A lone tryptophan, set on a helix near the N terminus, marks the binding site of this target, a flavin reductase like domain-containing protein from Alphaproteobacteria. The binder is an 80-residue helical minibinder. All structures and outcomes here are model predictions, untested by experiment.

Target sequence: MTHPIEAGLWREAMGGFLTGVTVVTTLSGDRIAGTAVNAFSAVSQSPPLLLVCLDRSSRSLEAIRSAGFFAVNILSETHMDVVRRFSSKSAEDRFQGVAHAPATTGAPVLTGSVAWFDCRVHAIHDGGDHEIVVGRVLELGSDKAAAPLAYHRGNIWCLNSREPVPEGRA

Starting binder: SNLTLAEILRNLQDELGDSQDDISDELERLYEEAEERGDEEDMEEYQEAIDEVAPAILGNYSYRSVIEEAEERDERERRR

Backbone model:
């Protein structure tokens, strides 16, 4: 049998991969539900598919499964305080004061997102201690002026608060 | 209290299982209880646990791995 990978080494290695930050939103009954994740990827353009990975025990995953739809919201710098709500606050308090409006499926879309994707659940696959939720994108939008949040080595960063690497000559 | 981070997280796992949502809710409640009684040491300990669990949700790490990392840190500290 292979030697188990130490948790600290796993986290260190995975944290080295710079990502954006998303909030996945859906409805639980008539109430908004959601959580923050960085495990997001495009999957296919035709058909238009994406994925997010959610902890198997997540109440947001349960809500997505029951609703059959969700939105992925790529967070901007204006959402710095919002991410903490989706990571640590109870489900009832996560959306207090957070501007959002429903997309075509009814999934809430956060105002000010860098981009957002309104999805019907396409498939849910086993991913070990997480599940891989594949969404079929029905509607999307983006805001070219919005600056994204980044996740790197366990921290959230504003790109505009870091100096960009000067563009070299093409 | 005199509990380490790993002991706090393991006790919560024993009580609530691996549900990060339930554990986060309980940590928030414990923090508020410590605040009401003025127990600054417990407030700091629960805040540390909150800060450890919250990024695990975002970073796609399981609650079990959060505990394992905390135990690994405790073991390294004992060896120093």
């Amino acid at each position: 049998m292979t030697h188990p990978i130490e948790a600290g080494l796993w986290r260190e290695a995975m944290g080295g991969f710079l990502t954006g930050v998303t909030v996945v939103t859906t409805l639980s009954g008539d109430r908004i539900a959601g959580t923050a994740v960085n495990a997001f990827s495009a999957v296919s353009q035709s058909p238009p598919l994406l994925l997010v990975c959610l902890d198997r025990s997540s109440r947001s995953l349960e809500a997505i499964r029951s609703a059959g739809f969700f939105a992925v919201n790529i967070l901007s710098e204006t959402h710095m305080d919002v991410v903490r709500r989706f990571s640590s606050k109870s489900a009832e308090d996560r959306f207090q004061g957070v501007a959002h409006a429903p997309a075509t499926t009814g999934a809430p879309v956060l105002t000010g997102s860098v981009a957002w994707f309104d999805c019907r659940v396409h498939a849910i696959h086993d991913g070990g201690d997480h599940e891989i939720v594949v969404g079929r994108v029905l509607e999307l939008g983006s805001d070219k002026a919005a600056a994204p949040l980044a996740y790197h080595r366990g921290n959230i960063w504003c790109l505009n608060s870091r100096e960009p690497v000067p563009e070299g000559r093409a | 209290s005199n509990l380490t981070l790993a002991e706090i997280l393991r006790n919560l796992q024993d009580e609530l299982g691996d549900s990060q949502d339930d554990i986060s809710d309980e940590l928030e409640r414990l923090y508020e209880e410590a605040e009401e009684r003025g127990d600054e040491e417990d407030m700091e300990e629960y805040q540390e646990a909150i800060d450890e669990v919250a990024p695990a949700i975002l970073g796609n790490y399981s609650y079990r791995s959060v505990i394992e990392e905390a135990e690994e840190r405790d073991e390294r500290e004992r060896r120093r």

Each trial mutates the parent, meaning the best binder so far.

## Trial 1: positions 58, 60 and 72

Mutant Leu58Val/Asn60Val/Glu72Gln; predicted target binding greatly diminished. In the parent, Leu58 on helix 3 nestles among target Ala36, Val37, Asn38, Tyr151 and Ile156. The binder's loop residue Asn60 hydrogen-bonds to target His130, and its Glu72, on helix 4, to the backbone of target Ala7 and Gly8. The mutant cannot be placed reliably, so which change matters is unclear. The parent stays.

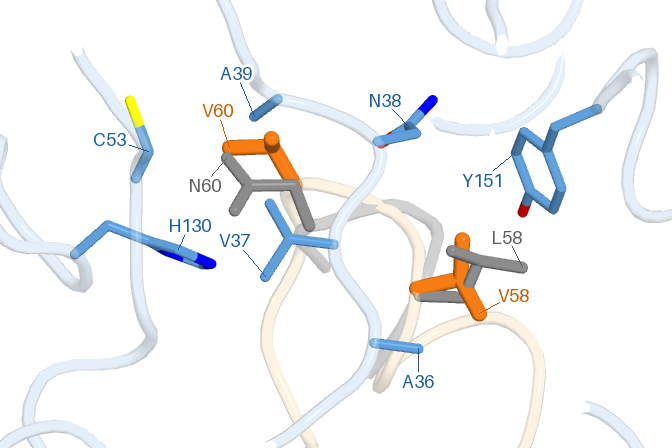
Leu58Val/Asn60Val near target Ala36, Asn38 and His130, with old side chains gray, new ones orange and target residues blue. Each close-up shows one of several predicted models, with close polar atoms joined by dashes; the text counts only contacts that most of the models share.

## Trial 2: positions 19, 55 and 58

With Ser19Glu/Pro55Asp/Leu58Ile, the binder is predicted to bind more avidly. In a binder loop, Glu19 rests against target Ser57, which serine only grazes. Binder Asp55, on helix 3, gains a salt bridge to target Arg84 and a backbone hydrogen bond to target Tyr151. Ile58 keeps the backbone bond to target Asn38 while leaning on target Ser87 and Tyr151. The new polar contacts may explain the gain. All three mutations carry forward.

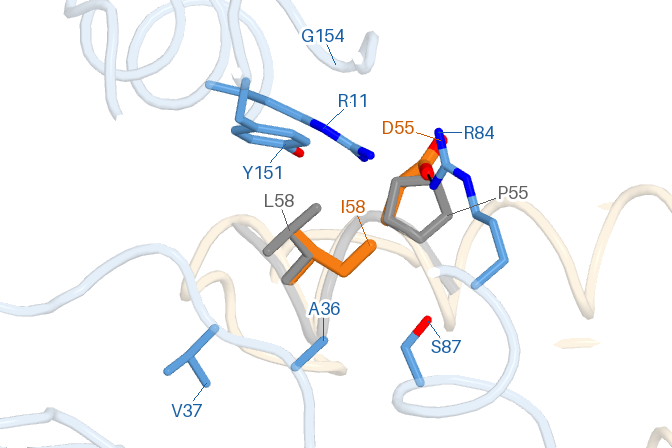
Leu58Ile/Pro55Asp with target Arg84, Ser87 and Tyr151.

## Trial 3: positions 19, 25 and 28

Under Glu19Gln/Asp25Glu/Glu28Gln, interaction with the target is expected to be essentially unaffected. On helix 2, Glu25 preserves the salt bridge to target Arg59 and reaches target Ser90. Gln28 gives up a bridge to target Lys89, and Gln19 loosens from target Ser57. These contacts may be minor, or the changes may cancel. The parent is kept.

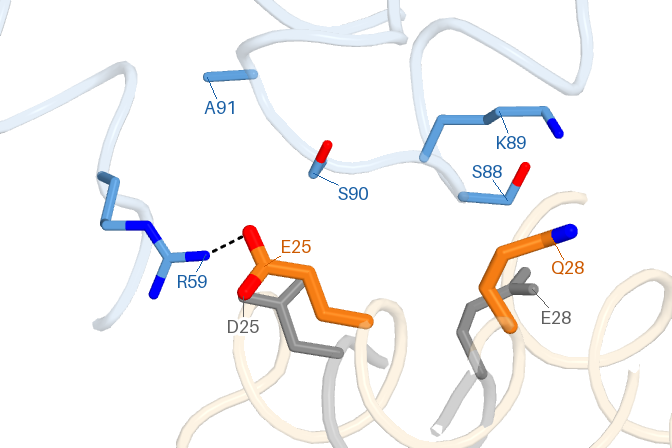
Asp25Glu/Glu28Gln beside target Arg59, Lys89 and Ser90.

## Trial 4: positions 20, 58 and 69

The modelled interaction between the target and the Gln20Tyr/Ile58Leu/Glu69Tyr variant is about unchanged. Tyr20 loses a backbone hydrogen bond to target Ser57, Leu58 exchanges target Ser87 for Val83, and Tyr69 on helix 4 lies against target Arg11 instead of pairing with its charge. New contacts from binder Glu19 to target Ser58 and Arg59 may compensate. Nothing carries forward.

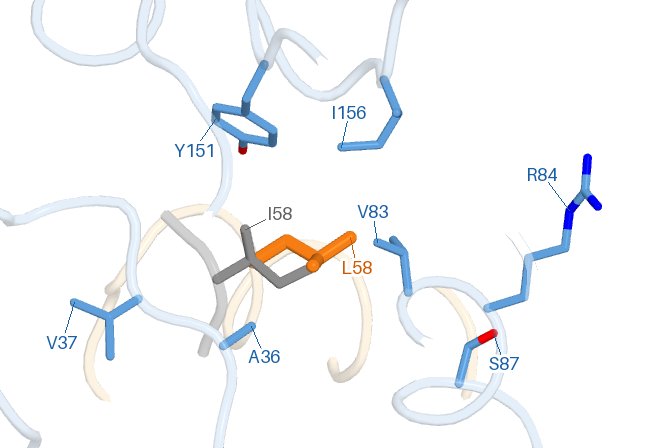
Ile58Leu among target Val83, Ser87 and Tyr151.

## Trial 5: positions 20, 55 and 58

Flag on Gln20Lys/Asp55Glu/Ile58Phe: predicted affinity gain. Phe58 fills a hydrophobic pocket formed by target Val21, Ala36, Val83, Phe86, Tyr151 and Ile156, much of which isoleucine misses. Lys20 turns a neutral contact with target Asp55 into a salt bridge, while the acid at binder position 55 switches from target Arg84 to Arg11. Fuller burial and charge pairing are both plausible contributors. This variant becomes the parent.

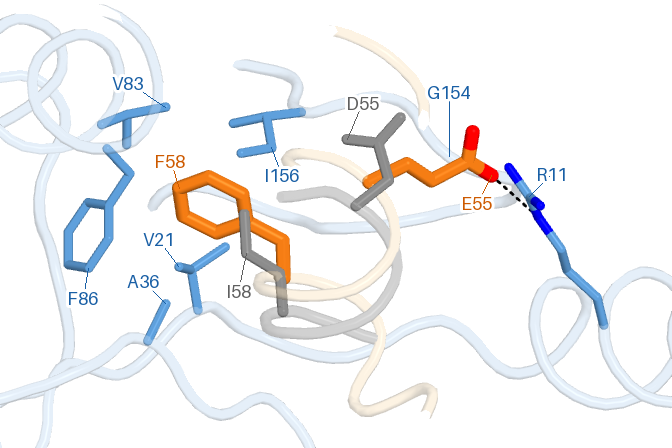
Ile58Phe/Asp55Glu with target Arg11, Val21, Val83 and Phe86.

## Trial 6: positions 20 and 72

Mutant Lys20Gln/Glu72Arg; computed target binding diminished. Gln20 forfeits the bridge to target Asp55. Arg72 replaces a like-charge encounter with target Glu6 by a salt bridge, but cannot accept glutamate's hydrogen bonds from the backbone of target Ala7 and Gly8. Binder Glu52 also loses its bridge to target Arg11. The losses apparently outweigh the new pairing, and the parent stands.

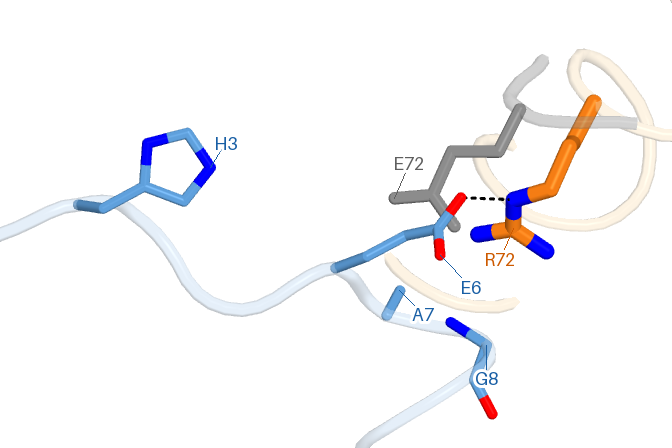
Glu72Arg beside target Glu6, Ala7 and Gly8.

## Trial 7: position 24

With Ser24Thr, the binder may well bind more avidly, by prediction. Either side chain on helix 2 only brushes target Phe86, so direct contact does not explain the gain. Elsewhere, binder Ile50 and Ile57 settle against target Ser87 and Ala36, respectively, suggesting that the added methyl adjusts how the helices sit. Thr24 is retained.

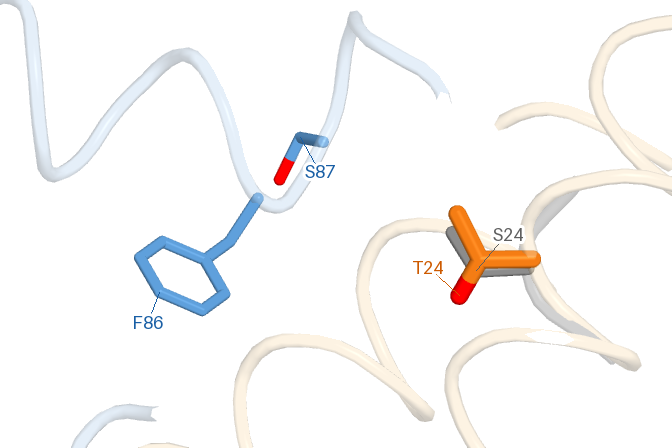
Ser24Thr near target Phe86 and Ser87.

## Trial 8: positions 21, 63 and 68

Under Asp21Val/Tyr63Asn/Glu68Trp, interaction is predicted to be strongly disfavoured. No dependable binding arrangement emerges. The parent's Asp21, on helix 2, touches target Ala91 and forms a salt bridge with target Arg94, which valine cannot reproduce. Binder Tyr63 and Glu68 hardly meet the target, though replacing them could disturb helix 4. The variant is dropped.

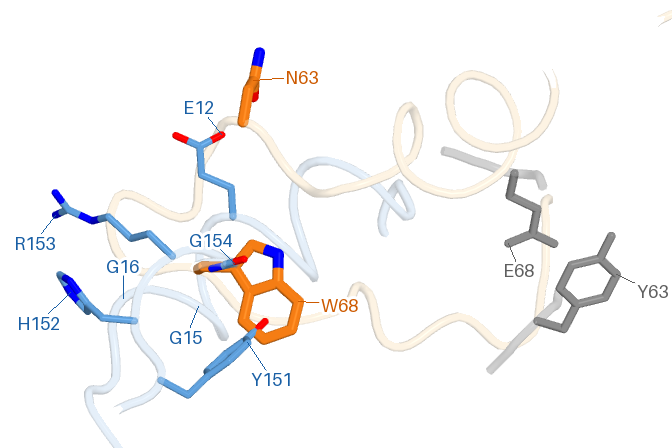
Glu68Trp/Tyr63Asn laid onto the parent's pose, near target Gly15, Tyr151 and Arg153.

## Trial 9: positions 21 and 58

The computed interaction between the target and the Asp21Lys/Phe58His variant suffers badly. Lysine puts a positive charge where aspartate pairs with target Arg94, and histidine offers the hydrophobic pocket a smaller, polar ring. Either could be responsible, but there is no trustworthy structure to inspect. The parent stays.

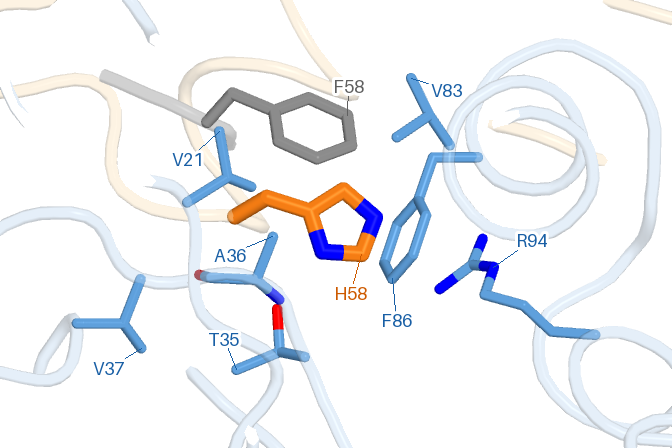
Phe58His laid onto the parent's pose, among target Val21, Ala36, Val83 and Phe86.

## Trial 10: positions 52, 58 and 72

Flag on Glu52Arg/Phe58Tyr/Glu72Arg: large predicted affinity loss. Reversing the charge at position 52, on helix 3, removes the bridge to target Arg11 and leaves no lasting contact. Tyr58 remains in the pocket and hydrogen-bonds to the backbone of target Val83, but loses target Val21. Arg72 again sacrifices the backbone bonds. The costs cannot be separated, and none of the three is kept.

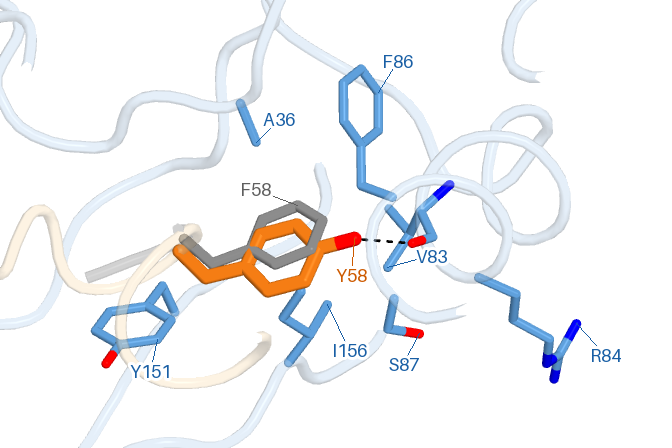
Phe58Tyr with target Ala36, Val83, Phe86 and Tyr151.

## Trial 11: positions 19, 20 and 52

Mutant Glu19Asp/Lys20Gln/Glu52Leu; modelled target binding sharply diminished. The shorter Asp19 meets target Ser57 instead of bonding to the backbone of target Arg59. Neutral Gln20 and Leu52 lose the bridges to target Asp55 and Arg11, respectively. Removing several polar anchors together probably accounts for the drop. The parent is unchanged.

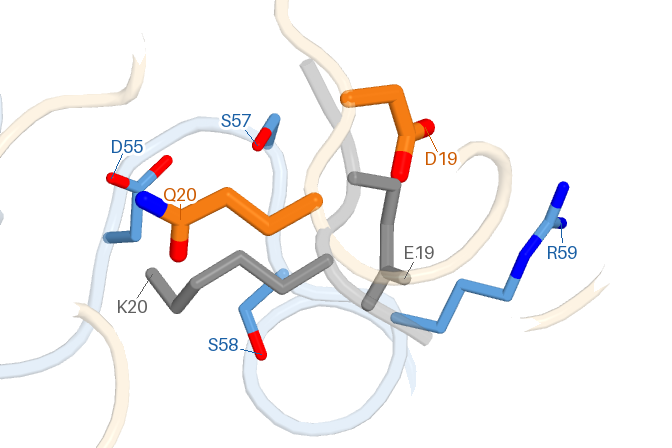
Glu19Asp/Lys20Gln beside target Asp55, Ser57 and Arg59.

## Trial 12: position 66

With Val66Gln, the binder is expected to bind far less avidly. Val66, on helix 4, only skims target Arg11, yet the mutant finds no convincing placement. Interface contacts do not explain this; valine may support the binder's own fold. Val66 stays.

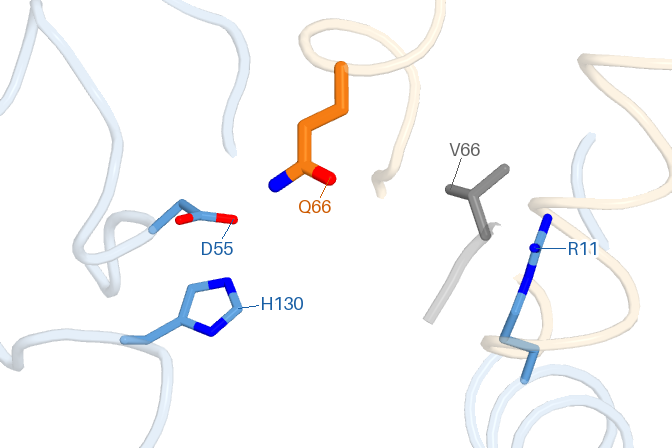
Val66Gln laid onto the parent's pose, near target Arg11, Asp55 and His130.

## Trial 13: positions 57, 60 and 61

Under Ile57Tyr/Asn60Tyr/Tyr61Leu, the computed interaction is heavily disfavoured. In the parent, Ile57 rests on target Ala36 and Phe86, Asn60 bonds to the backbone of target Asn38 and Cys53, and Tyr61 lies against target Trp10 and Arg11. The new tyrosines may crowd this close fit, while leucine lacks the ring and hydroxyl of Tyr61. The mutant's geometry is too uncertain to check, and it is set aside.

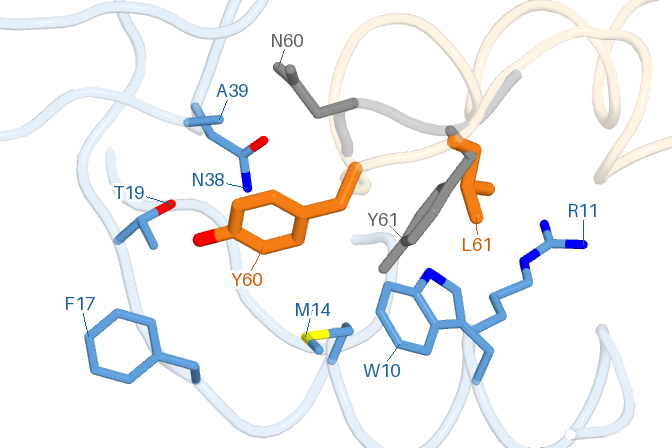
Asn60Tyr/Tyr61Leu with target Trp10, Arg11 and Asn38.

## Trial 14: position 25

The predicted interaction between the target and the Asp25Tyr variant is much the same. Tyrosine maintains contact with target Ser90 but drops the hydrogen bond to the backbone of target Ala91. Binder Ile57 also slips off target Ala36, so neither lost contact seems essential. The parent keeps Asp25.

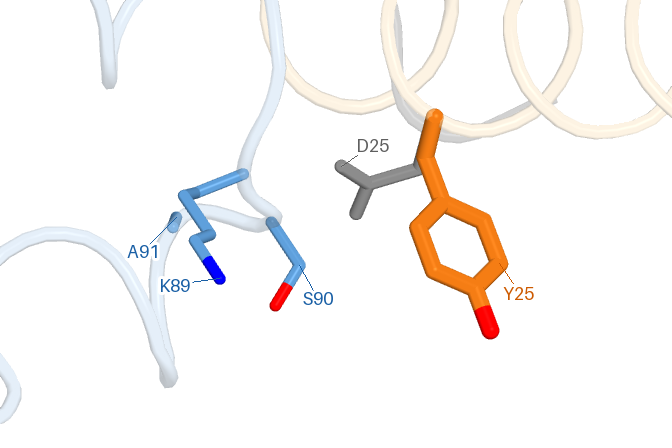
Asp25Tyr beside target Lys89, Ser90 and Ala91.

## Trial 15: position 72

Flag on Glu72Tyr: predicted affinity loss. Tyrosine removes the like charge near target Glu6 but loses the backbone bonds to target Ala7 and Gly8, and the bridge from binder Glu52 to target Arg11 disappears. This single mutation suggests that a carboxylate capping the start of the target helix is worth the nearby repulsion. Glu72 stays.

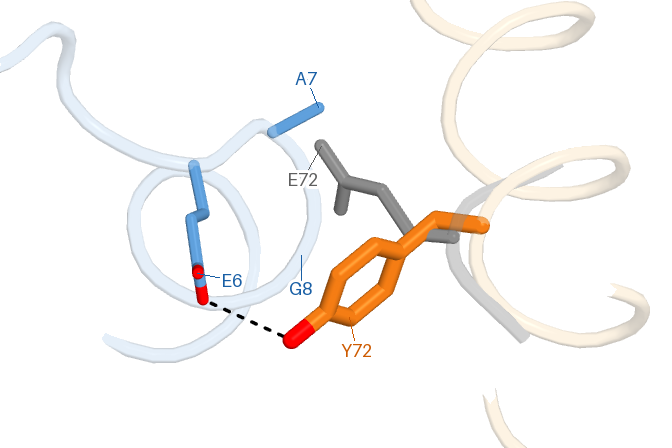
Glu72Tyr near target Glu6, Ala7 and Gly8.

## Trial 16: positions 19, 57 and 72

Mutant Glu19Asp/Ile57Thr/Glu72Asp; predicted target binding severely diminished. Asp19 forms a salt bridge with target Arg59 but loses its bond to that residue's backbone. The smaller, polar Thr57 withdraws from target Ala36 and Phe86. Asp72 keeps the repulsion from target Glu6 without the capping bonds. Reach may therefore matter as well as charge, although no mutation is isolated. The parent remains.

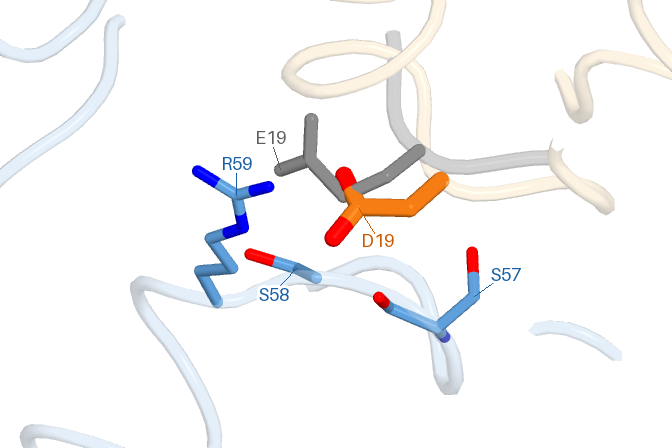
Glu19Asp with target Ser57, Ser58 and Arg59.

## Trial 17: positions 28 and 55

With Glu28Ile/Glu55Asp, the modelled binder holds the target more avidly. Ile28 fits against target Ser88 and Lys89, which glutamate scarcely reaches. Binder Asp55 retains the bridge to target Arg11 and trades contact with target Gly154 for a hydrogen bond to target Tyr151. Either the added packing or the shorter acid's geometry could help. Both mutations are kept.

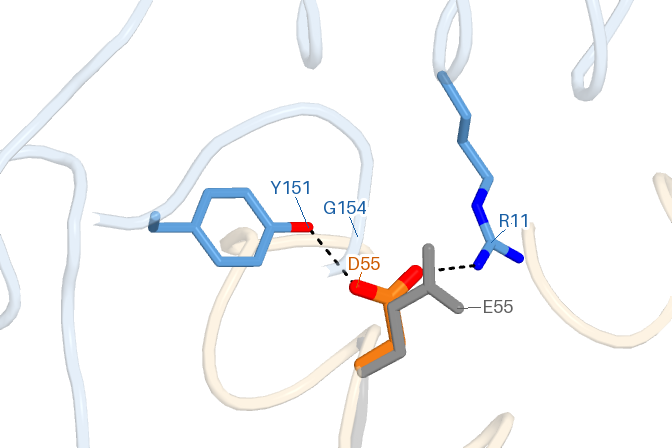
Glu55Asp with target Arg11, Tyr151 and Gly154.

## The resulting design

The best design overall comes from trial 17. It carries Ser19Glu/Gln20Lys/Ser24Thr/Glu28Ile/Pro55Asp/Leu58Phe and is predicted to bind far better than the starting binder.

Final binder: SNLTLAEILRNLQDELGDEKDDITDELIRLYEEAEERGDEEDMEEYQEAIDEVADAIFGNYSYRSVIEEAEERDERERRR

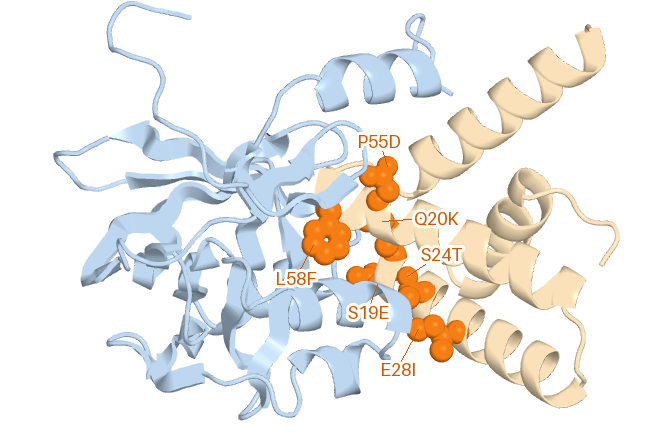
The final complex, with the target pale blue, the binder pale orange and side chains that differ from the start as orange spheres.

## What the target wants

The predictions favour a hydrophobic centre surrounded by polar anchors, though most evidence comes from combined mutations. Binder Phe58 fills the pocket around target Val83 and Phe86, supported by binder Ile57, a compact hydrogen-bonding Asn60 and an aromatic Tyr61 against target Trp10.

Around that centre, they favour acids at binder positions 52 and 55 for target Arg11, aspartate at 21 for target Arg94, and lysine at 20 for target Asp55. Glutamates at binder positions 19 and 72 have the length to reach the target backbone. Threonine at 24 helps on its own, isoleucine at 28 adds packing, and position 25 tolerates change.

The predictions argue against neutralising or reversing those anchoring charges, shortening the two backbone-binding glutamates, putting polar groups at 57 or 58, or enlarging 60. Even a residue with almost no target contact, such as binder Val66, can be costly to replace.